Designing a minibinder for the replicative DNA helicase of Frischella perrara

Target sequence: MSKSIHSTEVEQAIIGSILINNELIDNTVDLTDDDFYLTQHKIIFSAILNLVNNSKNADIITVLEALTDAQLKSCGGIAYIAELTKIPSTLNFQHYFSILRNYTKARKINTIINYSLKELSNLVFIDVNSSDQLDAKIETDLLNFITNFMKK

Starting binder: SETVAEAIKNIFRIIRRGLRAARRHIEDPEAKRQAAEIFELVYDHGKEEIQELLERHGLDDERVQEVIRESEREFSRDMREFREEVERELRRRR

All structures and binding outcomes here are computed by a model, and none has been measured.

Trial 1. What does p.Ile15Val + p.Ala22Gly do in the binder's first helix?

Prediction: The pair is expected to hurt, so the starting binder remains the parent, the best design so far. Ile15 grazes target Ile113 and Ala22 grazes target Ile146; afterwards the binder cannot be placed reliably. Lost hydrophobic surface or glycine's flexibility could be responsible.

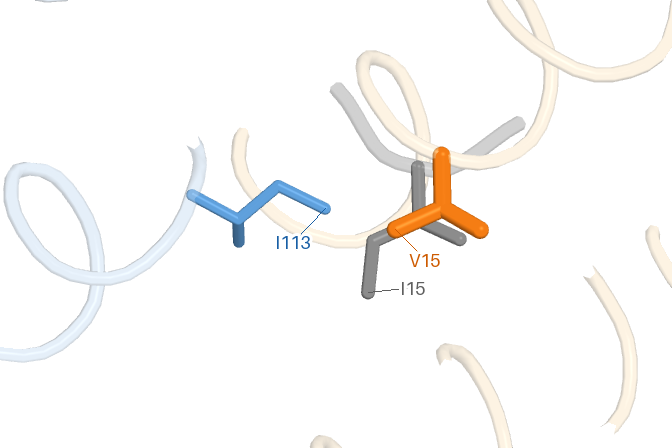
p.Ile15Val near target Ile113, with the old side chain gray, the new one orange and target residues blue. Each close-up shows one of several predicted models, with close polar atoms joined by dashes; some don't hold up in repeat predictions, and the text doesn't count them.

Trial 2. How does p.Thr3Arg + p.Ile38Val fare?

Prediction: By the model, this design is much more likely to bind, and it becomes the parent. In the first helix, Arg3 rests against target Ile126, which threonine hardly reached. In the second, Val38 keeps isoleucine's contacts with target Asn102, Lys105 and Ala106, while binder Leu41 gains Asn102. Either substitution could account for the gain.

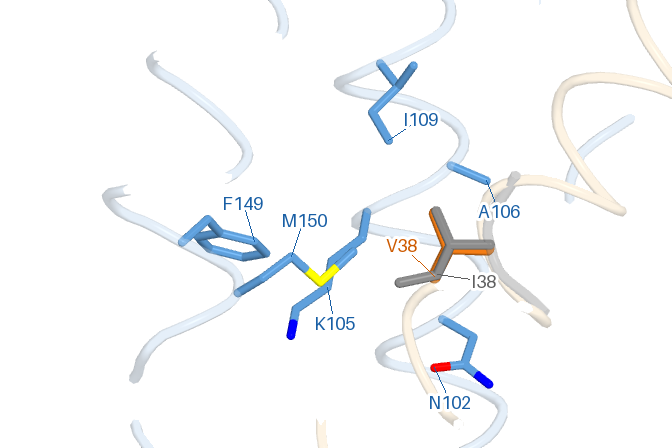
p.Ile38Val among target Asn102, Lys105 and Ala106.

Trial 3. What follows from p.Arg3Leu?

Prediction: It is expected to hurt greatly, and Arg3 stays. Arginine lies against target Ile126, whereas the leucine variant has no dependable placement. A branched, purely hydrophobic side chain may suit this spot poorly.

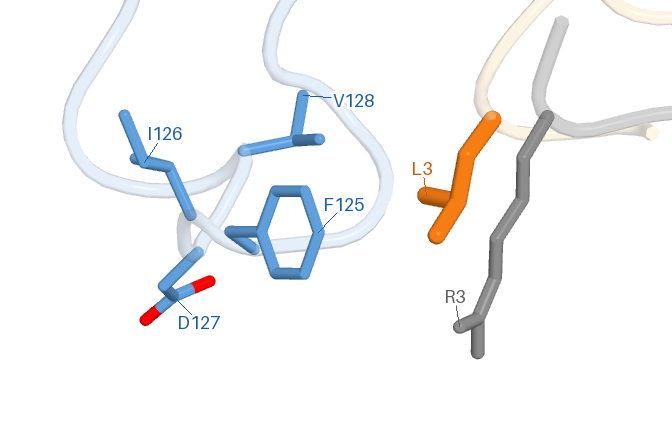
p.Arg3Leu near target Phe125 and Ile126.

Trial 4. What about p.Gly18Ala + p.Glu48Asp, one in each helix?

Prediction: Binding is less likely by the model, and both are dropped. Gly18 skims target Leu142 and Ile146, while alanine presses on Leu142, perhaps crowding a close approach. Neither acid at binder position 48 holds a target contact.

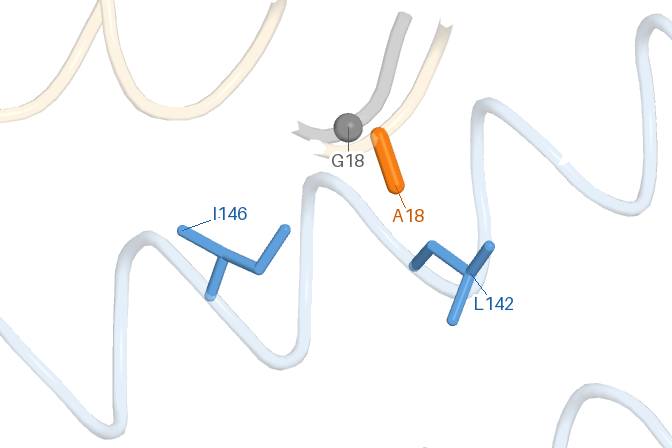
p.Gly18Ala beside target Leu142 and Ile146.

Trial 5. How does the binder respond to p.Ala22Ile + p.Leu59His?

Prediction: The model makes binding far less likely, so the parent stands. Ile22 meets target Ile146 as alanine does, but may be too bulky. In a binder loop, Leu59 leans on target Val124, a hydrophobic contact that the more polar histidine loses.

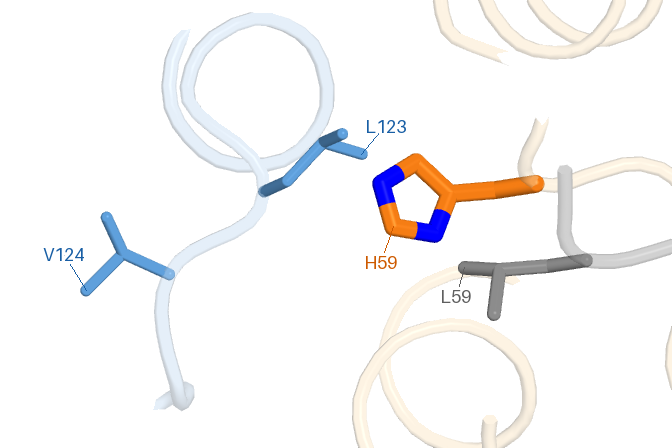
p.Leu59His near target Leu123 and Val124.

Trial 6. What does p.Gln34Glu + p.His45Thr do in the second helix?

Prediction: This pair is expected to hurt badly and is discarded. Gln34 hydrogen-bonds to target Asn102 and Lys105, and His45 sits against target Ser2 and Ile5. The variant's position is too uncertain to show which change matters.

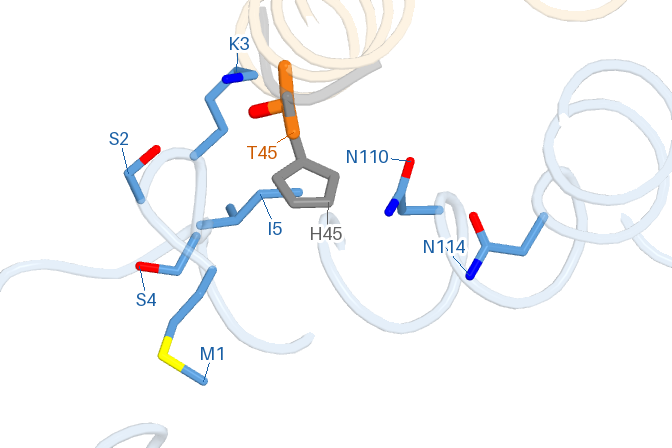
p.His45Thr near target Ser2, Lys3, Ser4 and Ile5.

Trial 7. What is the effect of p.Asn10Arg in the first helix?

Prediction: It is expected to help and joins the parent. Asparagine only brushes target Asp135. Arginine forms a salt bridge with it and lies along target Ser131, hydrogen-bonding to that residue's backbone. Length and positive charge plausibly suit this acidic patch.

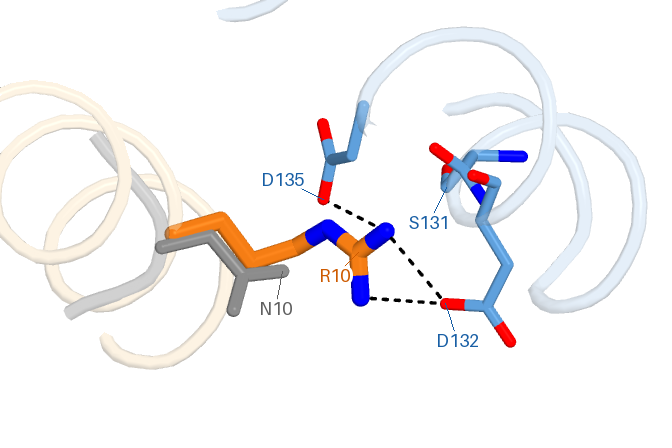
p.Asn10Arg with target Ser131, Asp132 and Asp135.

Trial 8. How does p.Glu48Arg + p.His57Lys fare in the second helix?

Prediction: The model rates binding more likely, and both are kept. Glu48 grazes target Lys3, while Arg48 has no lasting partner. Lys57 retains histidine's hydrogen bond to the backbone of target Ser121 but loses target Leu123. Binder Arg13 gains a salt bridge to target Asp135, though the substituted residues' own contacts do not explain the improvement.

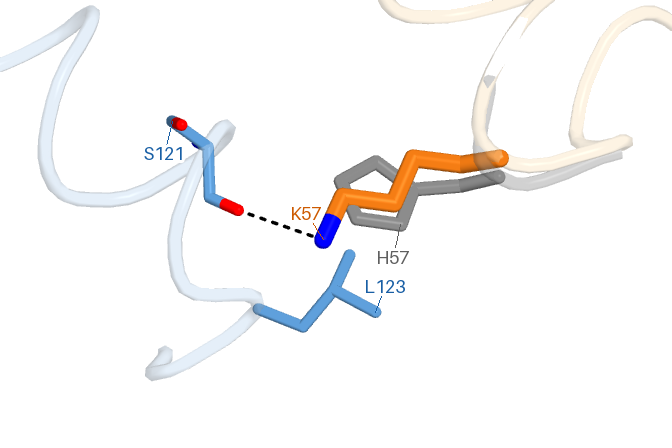
p.His57Lys near target Ser121 and Leu123.

Trial 9. What happens with p.Arg3Asn?

Prediction: Little change is expected, and Arg3 is retained. In this parent arginine rests on target Phe125, and asparagine does likewise. Since leucine fared poorly, polarity may matter more here than charge.

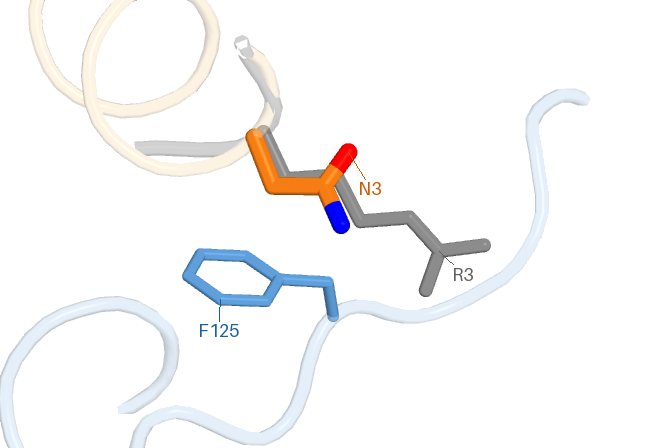
p.Arg3Asn beside target Phe125.

Trial 10. What comes of p.Arg3Lys + p.Ile50Val?

Prediction: Binding is about as likely as before by the model, so the parent stays. Lys3 preserves the contact with target Phe125, and Val50, in the second helix, preserves the one with target Leu120. Both keep the chemical character of the residues they replace.

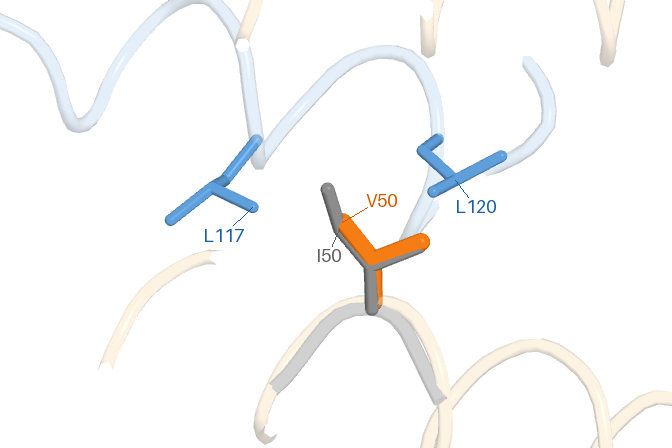
p.Ile50Val near target Leu117 and Leu120.

Trial 11. How does p.Ile26Val + p.Leu41Ala fare?

Prediction: The pair is expected to hurt severely, and neither is kept. In the binder's loop, Ile26 touches target Ile146, whereas valine meets target Met150. Leu41 covers target Asn102, Tyr103 and Ala106, but alanine only skims Ile5 and Ala106, probably leaving a gap.

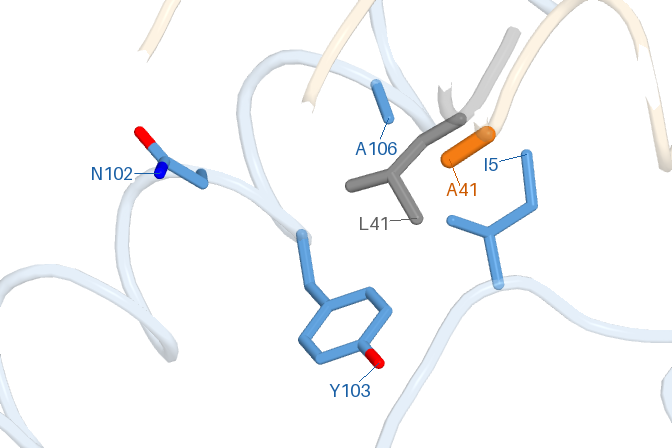
p.Leu41Ala near target Ile5, Asn102, Tyr103 and Ala106.

Trial 12. What does p.Ala7Gln + p.Gln34Glu do?

Prediction: This design is more likely to bind, by the model, and becomes the parent. Ala7, in the first helix, touches only target Phe125. Glutamine adds target Leu120 and hydrogen-bonds to target Glu119 and the Ser116 backbone. Glu34 gives up the hydrogen bonds to target Asn102 and Lys105. Elsewhere, binder Arg3 bonds to the backbone of target Ile126, and Arg10 pairs with target Asp132. The contacts point toward Gln7, but it is not tested alone.

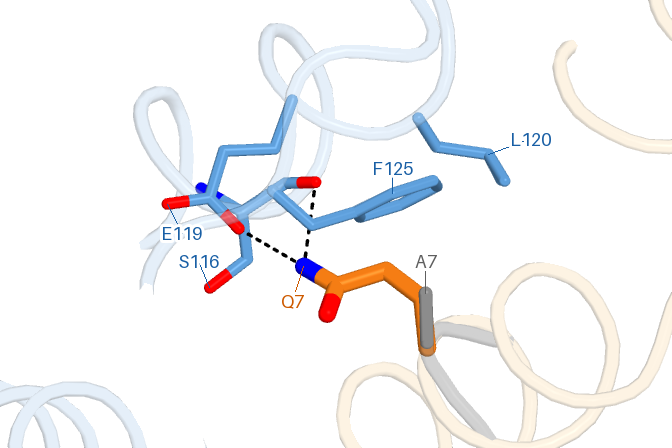
p.Ala7Gln among target Ser116, Glu119, Leu120 and Phe125.

Trial 13. What about p.Phe39Val + p.Leu41Ile in the second helix?

Prediction: Binding becomes much less likely in the model, and the parent stands. Phe39 spans target Ile109, Ile146 and Met150, none of which valine holds. Ile41 keeps target Tyr103 and Ala106 but loses Asn102. Removing the ring probably leaves this hydrophobic patch underfilled.

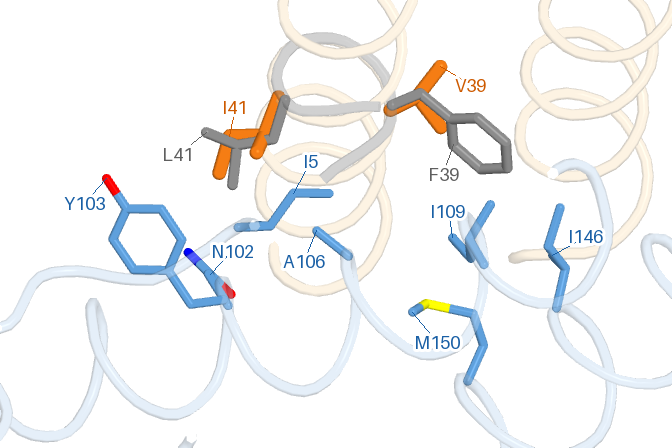
p.Phe39Val + p.Leu41Ile near target Tyr103, Ala106, Ile109, Ile146 and Met150.

Trial 14. What is the effect of p.Gln7His + p.Arg10His?

Prediction: They are expected to hurt greatly and are set aside. His7 keeps most of glutamine's contacts but not the hydrogen bond to target Glu119. His10 offers a hydrogen bond to target Asp135 in place of salt bridges to Asp132 and Asp135. Shorter and mostly uncharged, histidine seems a poor stand-in for arginine.

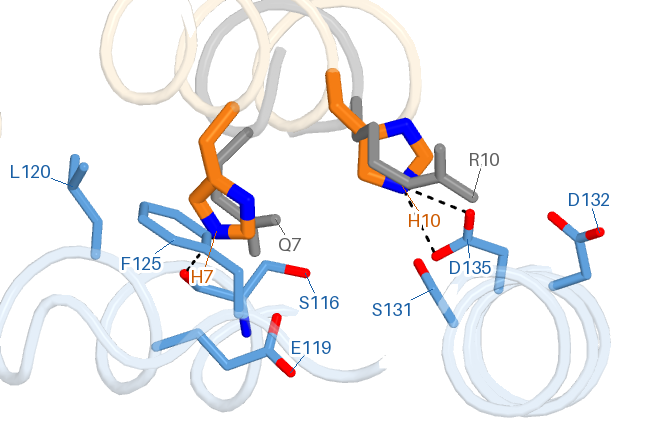
p.Gln7His + p.Arg10His near target Glu119, Asp132 and Asp135.

Trial 15. How does p.Ile15Lys + p.Glu49Asp fare?

Prediction: By the model, binding is far less likely, so neither carries forward. Lys15 still touches target Ile113, but brings a charge to a hydrophobic contact, which may be costly. In the second helix, Asp49 hydrogen-bonds to target Ser2, which glutamate only grazes.

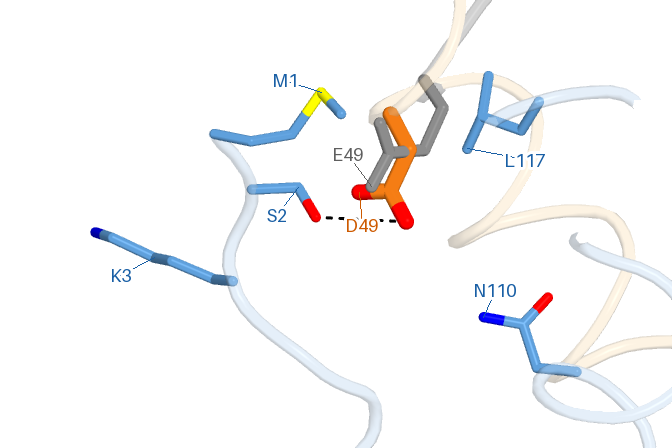
p.Glu49Asp near target Ser2 and Lys3.

Trial 16. What follows from p.Ile15Phe + p.Glu34Arg?

Prediction: The pair is expected to hurt, leaving the parent unchanged. Phe15 keeps the contact with target Ile113, though with more bulk. Glu34 skims target Lys105; arginine bonds to the backbone of target Lys152 but brings positive charge close to Lys105. Crowding or repulsion could explain the decline.

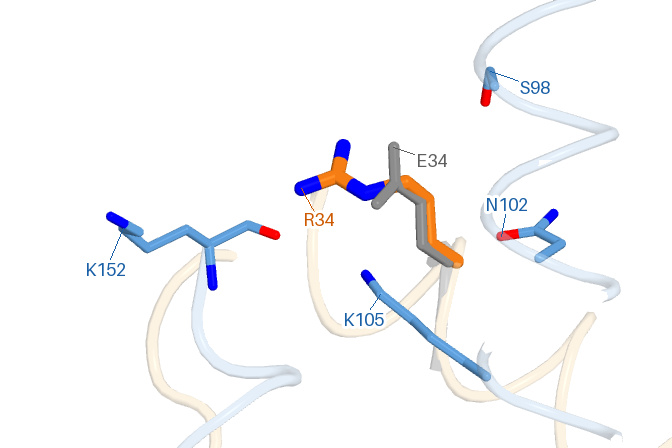
p.Glu34Arg near target Lys105 and Lys152.

Trial 17. What does p.Glu49Asp + p.Leu59Val do?

Prediction: It is expected to make little difference, and the parent remains. Asp49 again bonds to target Ser2, while Val59 loses leucine's contact with target Leu123. Unless these effects cancel, Lys15 is the likelier cause of the drop in trial 15.

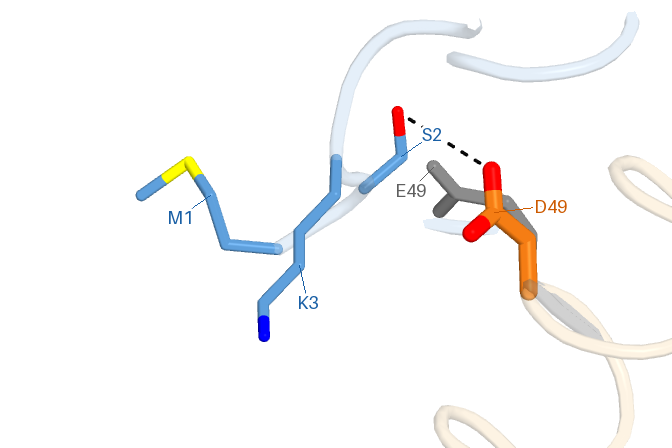
p.Glu49Asp beside target Met1, Ser2 and Lys3.

Trial 18. How does p.Arg3Met + p.Arg10Asn fare?

Prediction: The model finds binding less likely, and both arginines stay. Met3 keeps target Phe125 but loses the bond to the Ile126 backbone. Asn10 hydrogen-bonds to target Asp135 without either salt bridge, consistent with arginine's advantage in trial 7.

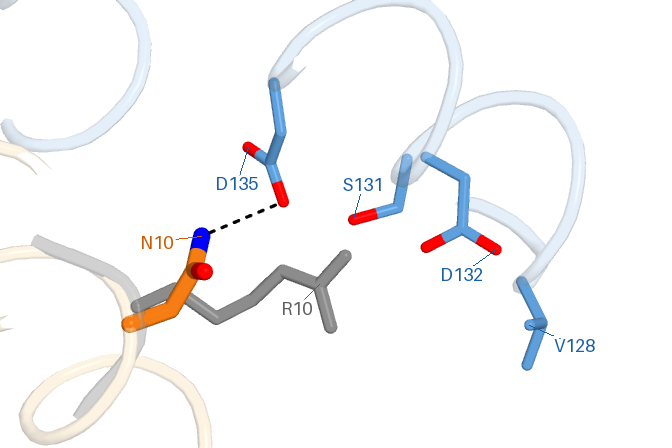
p.Arg10Asn near target Ser131, Asp132 and Asp135.

The best design overall comes from trial 12 and carries p.Thr3Arg + p.Ala7Gln + p.Asn10Arg + p.Gln34Glu + p.Ile38Val + p.Glu48Arg + p.His57Lys. By the model, it is far more likely to bind than the starting binder, and its interface is predicted with confidence.

Final binder: SERVAEQIKRIFRIIRRGLRAARRHIEDPEAKREAAEVFELVYDHGKREIQELLERKGLDDERVQEVIRESEREFSRDMREFREEVERELRRRR

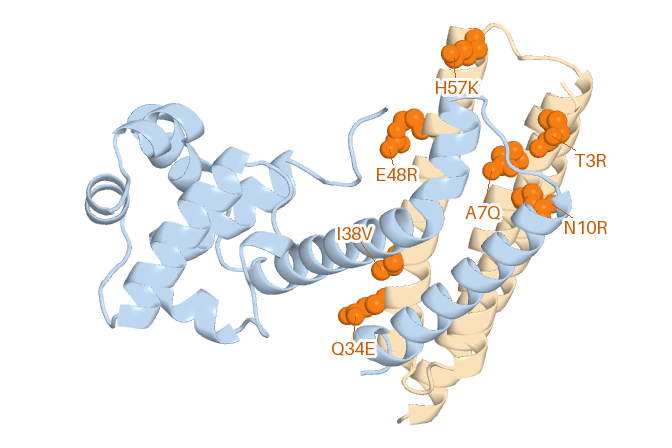
The final complex, with the target pale blue, the binder pale orange and side chains that differ from the start as orange spheres.

The predictions favor a hydrophobic center with well-matched polar edges. Binder Ile11 covers target Leu117 and Leu120, Ile15 meets Ile113, Phe39 spans Ile109, Ile146 and Met150, and Val38, Leu41 and Val42 surround Ala106. At the edges, they favor arginine at binder position 10 for target Asp132 and Asp135, alongside Arg13 and Arg17, which pair with target Asp135 and Glu139. Glutamine appears to suit binder position 7, and arginine, lysine or asparagine position 3.

The clearest thing to avoid is leucine at binder position 3. Evidence from paired substitutions also argues against enlarging Gly18 or Ala22, shrinking Phe39 or Leu41, replacing Ile15 or His45, and placing positive charge beside target Lys105.